# A nanobody against a Rhodobacterales host attachment protein

The starting design is a nanobody whose CDR3 lies along a strand of its target, a host attachment protein from Rhodobacterales, pairing backbone to backbone. CDR1, CDR2 and part of the framework rest against a short neighboring helix.

Target: MKTLRTLYLLASEEDFRLLRTDEPQLKVLAHRKADDFADVAYRYPSEQSHNHGGPGAPGFDTGATANKTEQERIRFARHIVETLQDEWSTGNHDRIVIAAGPKLLGQLRDEMPAGLHAHVAAELHKDLMKIPLHDLSAHFADVSVSATGP

Starting nanobody: QVQLQESGGGLVQAGGSLRLSCAASGGTSSIRLMAWFRQAPGKAREFAAGIYTGSGRTDYEDSVKGRFTISRDNAKNTMYLQMNSLKPEDTAVYYCAAEKRTDVPGTDISVNIDYWGKGTQVTVSS

Computed backbone of the complex, before any changes:
């Protein structure tokens, strides 16, 4: 019986981890935070001063902050997908498994190129970022036997 | 059970065009992604073009961008690949693929099940 080399992406709104099987253990390949990306962590000063009614007004601040938070979330998802794609391209993996809360998972699917998505075997609709590494294998047990066609 | 039927392959001279079709039938309501893969002699099967059934978004492998166009007829559950400006390097067996998402009962897990057509040969001569 051949064990599939699974690339795991675990993500929250704040950080993500890439893991791989390293039997009998898991190996962390990457752990990055949203704050690690400048276009997610920063607002450009010229944009803020140009949008005088947005950042400076309570109603516009709330509206502008909500729009920028959504854009920051989209940019973070884009960076997650880019990092996943880079690791997938090393050729050391057979399939992808993703774990994230439903909203972030939907955003990740929206950002993912179809060629990369075709290698996603399963999605766990929960945020596993707070689970210690040594406890993660139990959460993946139900997906360990997935098979793909030729 | 999803069945995929490809058609439209054949022999064509370089610079020519072909249009591939893939009809999906049987349990198609949960298909989220349809794609064309190709396998040249002695090479691994590789992604060429894909289309998401919900949004209609398309993606292409770099070597075919601008020459191949994927589309879908929602009413017929049929996907098309228009291949223009064909090159000898495009010679391959072209496979239709569909991805169906299935929830695992009693869990927060969804699995993706892939279905494949038999393939259709495309041969581009010099």
């Amino acid at each position: 019986m051949k064990t599939l080399r699974t690339l795991y992406l675990l993500a929250s709104e704040e950080d993500f981890r890439l893991l791989r099987t390293d039997e009998p253990q898991l190996k962390v390949l990457a752990h990055r935070k949203a704050d690690d990306f400048a276009d997610v962590a920063y607002r450009y000063p010229s944009e803020q001063s140009h949008n005088h009614g947005g950042p400076g007004a309570p109603g516009f601040d709330t509206g502008a902050t909500a729009n920028k938070t959504e854009q920051e979330r989209i940019r973070f998802a884009r960076h997650i997908v880019e990092t996943l794609q880079d690791e997938w391209s090393t050729g050391n993996h057979d399939r992808i498994v993703i774990a994230a809360g439903p909203k972030l998972l939907g955003q990740l699917r929206d950002e993912m190129p179809a060629g990369l998505h075709a290698h996603v075997a399963a999605e766990l609709h929960k945020d596993l970022m707070k689970i210690p590494l040594h406890d993660l294998s139990a959460h993946f047990a139900d997906v360990s036997v997935s098979a793909t066609g030729p | 059970q999803v069945q995929l039927q490809e058609s439209g392959g054949g022999l064509v001279q370089a610079g020519g065009s072909l249009r591939l079709s893939c009809a999906a039938s049987g349990g198609t309501s949960s298909i989220r992604l349809m794609a064309w893969f190709r396998q040249a002699p002695g090479k691994a099967r590789e992604f060429a073009a894909g289309i998401y059934t919900g949004s209609g978004r398309t993606d292409y492998e770099d070597s075919v961008k601008g020459r191949f166009t994927i589309s879908r007829d929602n009413a017929k559950n049929t996907m098309y690949l228009q291949m223009n400006s064909l090159k000898p390097e495009d010679t391959a067996v072209y496979y239709c693929a569909a991805e169906k998402r299935t929830d695992v009962p009693g869990t927060d897990i969804s699995v993706n099940i892939d279905y494949w057509g038999k393939g259709t040969q495309v041969t581009v001569s010099s």

Nothing here is measured in a laboratory: structures and binding effects alike are computed predictions. Numbering runs sequentially along each chain and follows no antibody scheme. Every change is to the nanobody, and each candidate is compared with the working design, the best so far.

## The CDR3 strand and its flank

Q: Binder D108 shares a backbone hydrogen bond with target H125. True or false: D108G is predicted to favor binding.

A: False; it is predicted to disfavor binding sharply, and no reliable pose emerges. Glycine can still make backbone bonds, so the contacts alone do not explain this. Its flexibility may unsettle the loop.

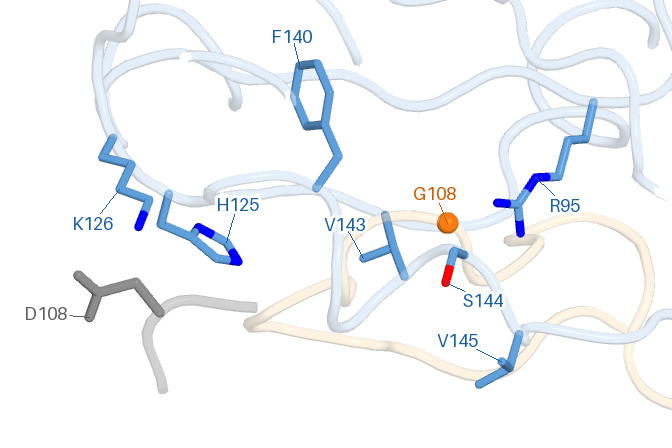
D108G overlaid on the earlier pose near target H125 and K126, with the old side chain gray, the new one orange and target residues blue. Only one of the repeated predictions is pictured each time, with dashes for its possible hydrogen bonds; the text follows the consensus of the predictions, so the two can differ.

Q: Binder D114 only grazes target A118 and T148. How would predicted binding shift with D114N?

A: It would probably not shift. Asparagine hydrogen-bonds to the backbone of target A118, but binder R32 loses its bond to target H117, and binder I109 its packing on target V143. Gain and losses may cancel.

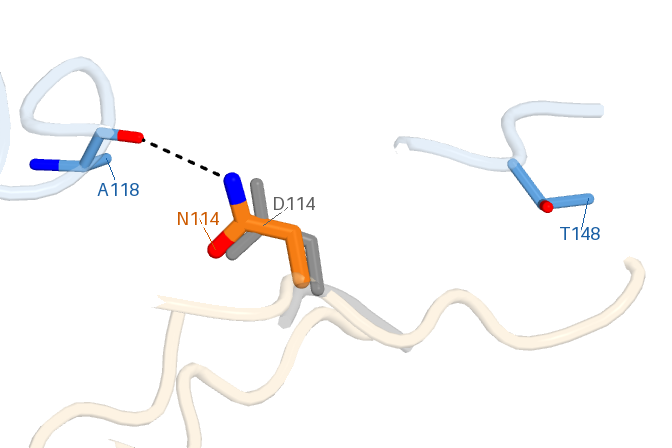
D114N beside target A118 and T148.

Q: Binder S110 pairs with the backbone of target E123 and hydrogen-bonds to H125. Would S110R tighten or loosen the modelled grip?

A: Loosen it greatly, by prediction, leaving no dependable pose. Arginine might seem a natural partner for target E123, but it is probably too long for a site where serine bonds at close range.

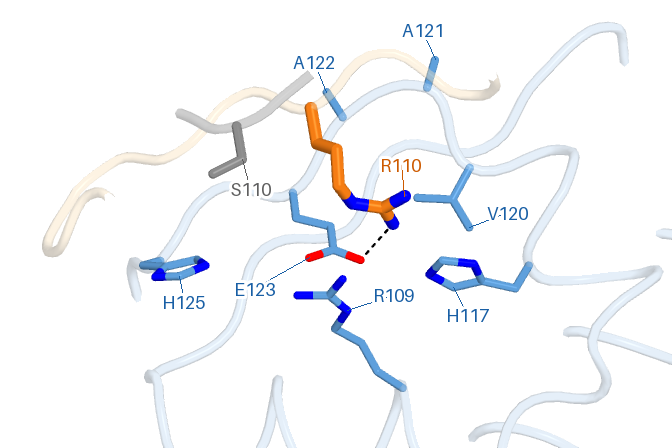
S110R near target R109, E123 and H125.

## CDR2 and the strand contacts

Q: Binder R57 hydrogen-bonds to the backbones of target D110 and M112. Binder N112 bonds to the backbones of target V120 and A121 and rests on A121. True or false: R57S with N112D is predicted to favor binding.

A: False; the pair is predicted to disfavor it. Serine finds no lasting contact. Aspartate keeps the backbone pairing with target A121, but loses the V120 bond and sits near negatively charged E123. Binder E99 also loses its bond to target H117. Shorter reach and charge repulsion are both plausible causes, and we cannot separate them.

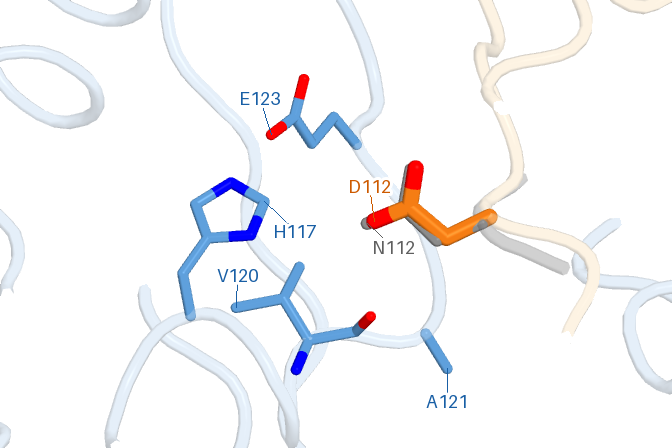
N112D near target V120, A121 and E123.

Q: Binder D59 lies against target P113 and A114 and bonds to the A114 backbone, while binder S110 holds target E123 and H125. How would predicted binding shift with D59S and S110G?

A: It would likely weaken a great deal, with no convincing pose. Serine may fall short of the helix, and glycine has no side chain to offer target H125. Either could be responsible.

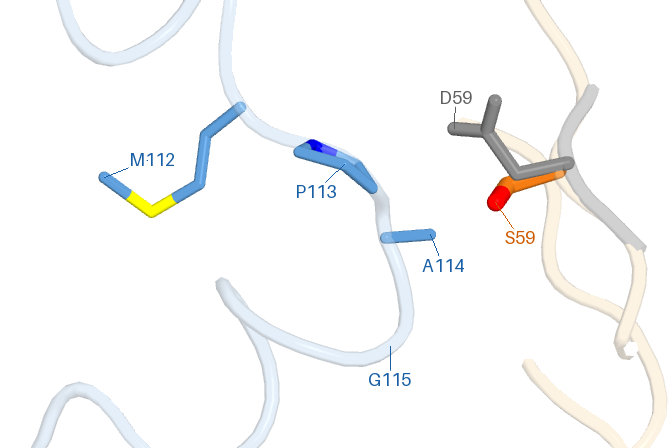
D59S overlaid on the earlier pose near target P113, A114 and G115.

Q: Return to binder D108 and its backbone bond with target H125. Would D108L tighten or loosen the modelled grip?

A: Loosen it severely, by prediction; the complex has no settled pose. Leucine can make the same backbone bond, so the contacts offer no clear reason. The result applies to this working design, still the starting sequence.

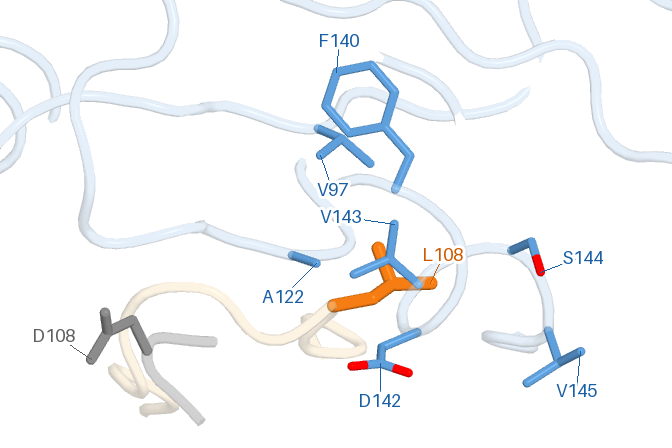
D108L overlaid on the earlier pose near target F140, D142 and V143.

Q: Binder Y52 bonds to the backbone of target M112 and leans on A114 and H117. Binder I109 nestles against target L124, D142 and V143. True or false: Y52F with I109S is predicted to favor binding.

A: False; it is predicted to disfavor binding heavily, and no trustworthy pose remains. The pair removes a bonding hydroxyl at the helix and a hydrophobic side chain by the strand. Either loss might be enough.

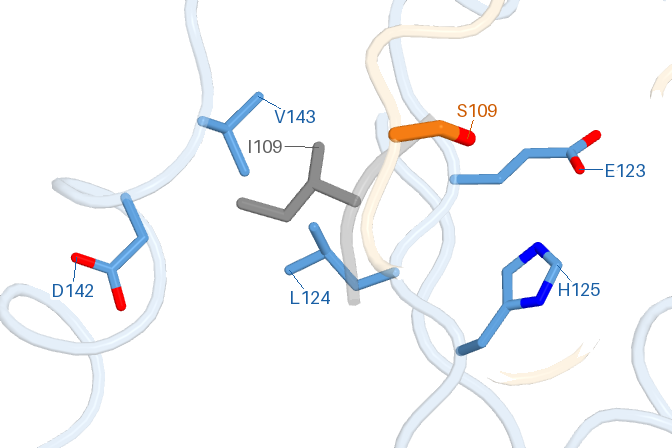
I109S near target L124, D142 and V143.

## Around the helix and target H117

Q: Binder E99 hydrogen-bonds to target H117, and binder V111 brushes target A121, A122 and S146. How would predicted binding shift with E99L and V111I?

A: It would probably strengthen, and this candidate becomes the working design. Leucine packs against target H117, while isoleucine lightly meets A121, A122 and V143. Binder Y52 gains a hydrogen bond to target H117 as binder R32 loses one. A nonpolar neighbor may suit this ring better than a partly buried charge, though the two changes share the credit.

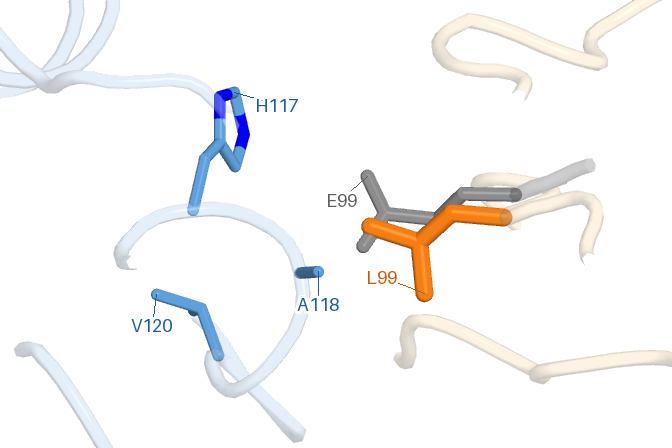
E99L near target H117, A118 and V120.

Q: Binder R32 sits near target R109, positive beside positive, and binder D59 still bonds to and rests on target A114. Would R32K with D59P tighten or loosen the modelled grip?

A: Loosen it drastically, by prediction, with no credible pose. Lysine keeps the positive charge, while proline removes a hydrogen-bonding side chain and constrains the backbone. Proline is the likelier suspect, but it is not tested alone.

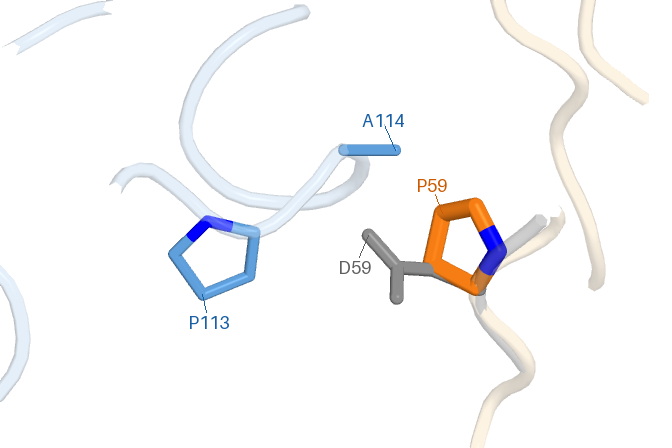
D59P overlaid on the earlier pose near target P113 and A114.

Q: Binder R32 remains close to the like charge of target R109. True or false: R32I is predicted to favor binding.

A: True, and R32I joins E99L and V111I in the working design. Isoleucine makes only glancing contact with target H117, so the predicted gain probably comes more from relieving repulsion than from new packing.

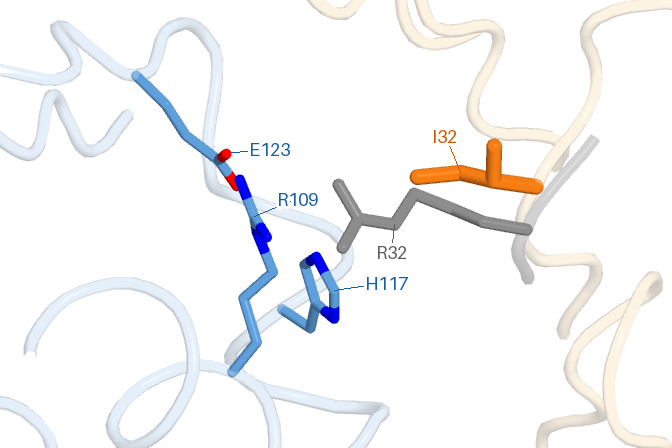
R32I near target R109, H117 and E123.

Q: Binder S110 bonds to target E123 and H125, and binder I111 now packs against target V143. How would predicted binding shift with S110N and I111L?

A: It would probably not shift. Asparagine preserves both of serine's bonds, suggesting that a compact polar residue fits here. Leucine only skims target A121 and A122, while binder I109 picks up packing on target L124.

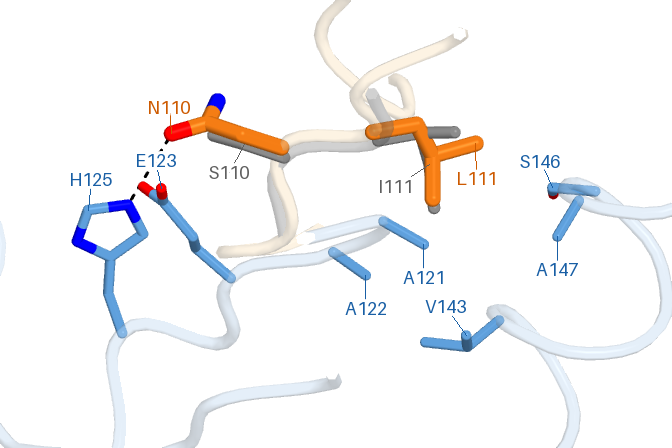
S110N and I111L near target A121, A122, E123, H125 and V143.

Q: Binder L99 rests against target H117. Would L99V tighten or loosen the modelled grip?

A: Loosen it, by prediction. Valine packs on target A118 instead, and new packing between binder N112 and target V120 does not compensate. Being nonpolar is apparently not enough: leucine's reach to the histidine seems to matter.

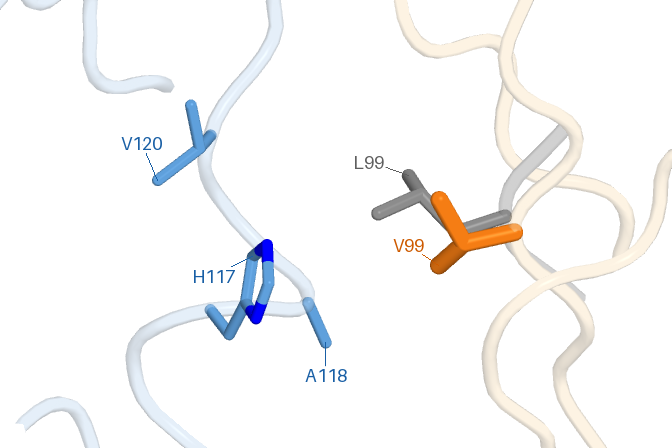
L99V near target H117, A118 and V120.

## The CDR3 loop and the rim

Q: Binder D103 has no lasting contact with the target. True or false: D103E is predicted to favor binding.

A: False; predicted binding is essentially unaffected. The longer side chain just reaches target H125, probably too lightly to matter.

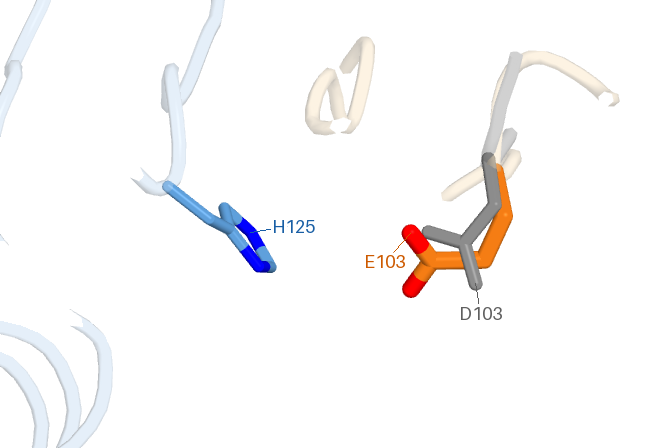
D103E beside target H125.

Q: Binder L99 packs against target H117, and binder S110 bonds to target E123 and H125. How would predicted binding shift with L99P and S110L?

A: It would likely weaken dramatically, and no pose can be trusted. Proline may distort the base of CDR3, and leucine's side chain cannot hydrogen-bond to target H125. The blame cannot be divided.

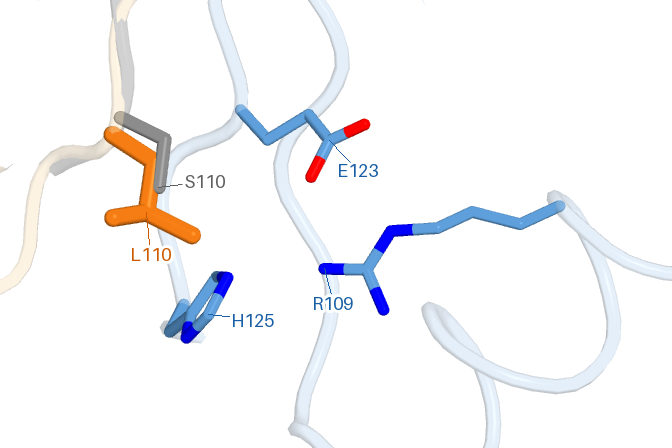
S110L near target R109, E123 and H125.

Q: In the present working design, binder D108 keeps its backbone bond with target H125 and also packs against H125 and K126. Would D108L tighten or loosen the modelled grip now?

A: Neither, the prediction suggests. Leucine keeps the bond and both packing contacts. The same change was very damaging in the starting design, so aspartate is not essential in itself. Perhaps the changes adopted since then steady the interface enough to absorb it.

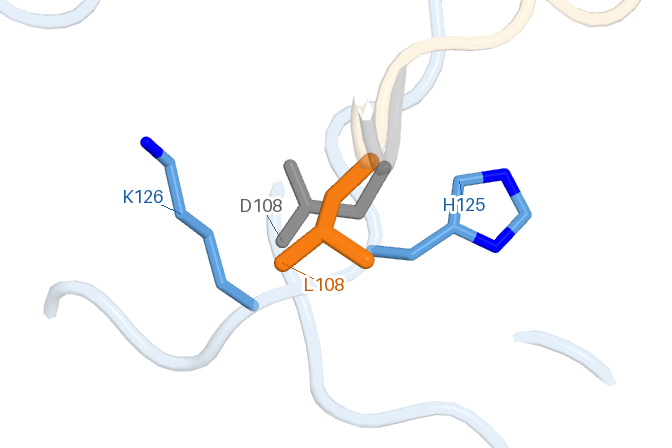
D108L beside target H125 and K126.

Q: Binder I113 makes only faint contact with target T148. True or false: I113K is predicted to favor binding.

A: False; predicted binding stays about the same. Lysine finds no steady partner, and the contact it gives up was probably worth little.

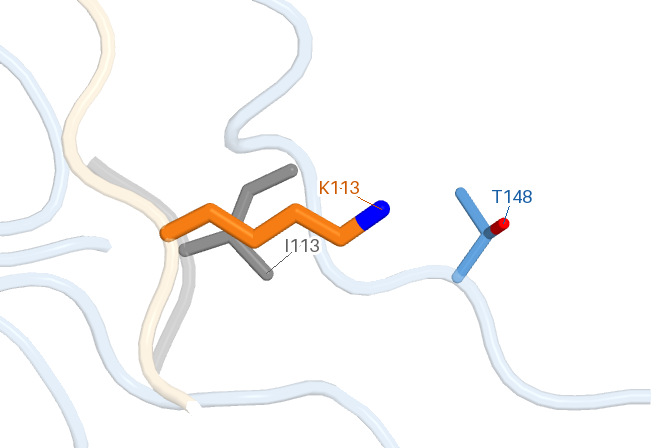
I113K beside target T148.

Q: Binder G54, in CDR2, makes no persistent target contact. How would predicted binding shift with G54R?

A: It would probably not shift. Arginine makes none either, so its bulk and charge presumably stay clear of the interface.

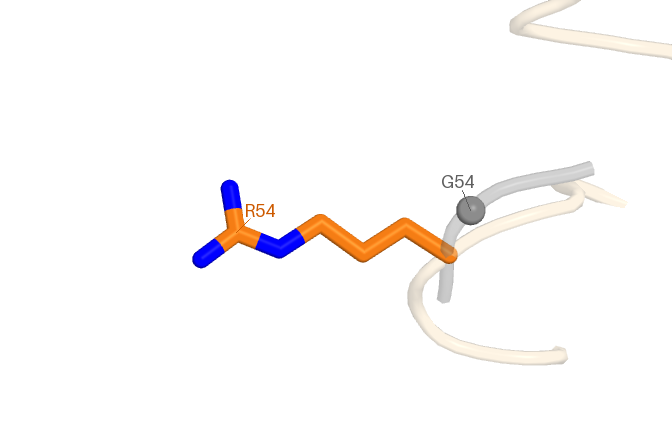
G54R, with no target residue close enough to be drawn.

Q: Binder R101 forms a salt bridge with target E123 but also lies near target R109. Would R101N tighten or loosen the modelled grip?

A: Neither, the prediction suggests. Asparagine holds no regular contact, so attraction and repulsion disappear together and may offset each other. Meanwhile binder D108 trades its packing on target H125 for a salt bridge with K126.

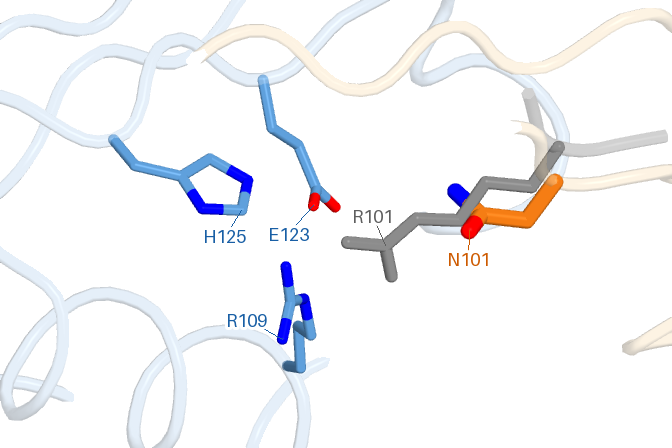
R101N near target R109, E123 and H125.

## The whole interface

The best design overall carries R32I, E99L and V111I. It is predicted to bind far better than the starting nanobody, with moderate confidence in the modelled interface.

Final nanobody: QVQLQESGGGLVQAGGSLRLSCAASGGTSSIILMAWFRQAPGKAREFAAGIYTGSGRTDYEDSVKGRFTISRDNAKNTMYLQMNSLKPEDTAVYYCAALKRTDVPGTDISINIDYWGKGTQVTVSS

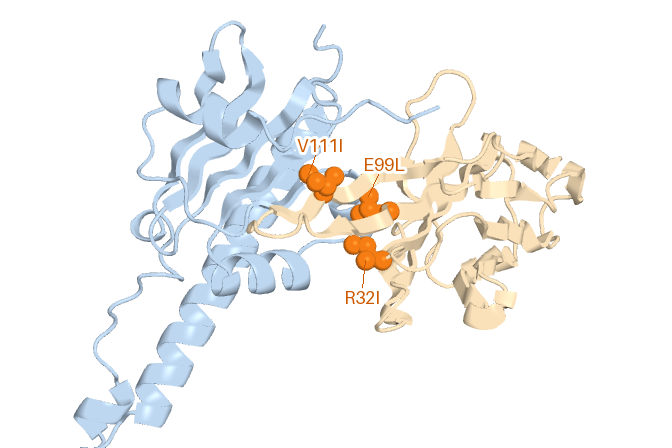
The whole final complex, with the target pale blue, the binder pale orange and the side chains that differ from the start as orange spheres.

Q: What does this target want from a binder?

A: Along the strand, the predictions favor backbone pairing from binder positions 108, 110 and 112 to target H125, E123 and A121. Position 110 appears to need a compact polar side chain, serine or asparagine; every candidate with arginine, glycine or leucine there fares very poorly. The favored design keeps asparagine at 112 and isoleucines at 109 and 111 against target V143, with framework W116 on target G149 and P150.

At the helix, the predictions favor nonpolar cover for target A114, H117 and A118, supplied by binder L33, F47, Y52 and L99, with leucine preferred to valine at 99. Binder Y52, R57 and D59 add hydrogen bonds that seem worth keeping, although each is changed only in a pair. Position 32 does better as uncharged isoleucine than as arginine facing target R109.

The predictions argue against glycine at 108 in the starting design, and more tentatively against proline at 59 or 99 and negative charge at 112. The changes tried at 54, 101, 103, 113 and 114 make little predicted difference.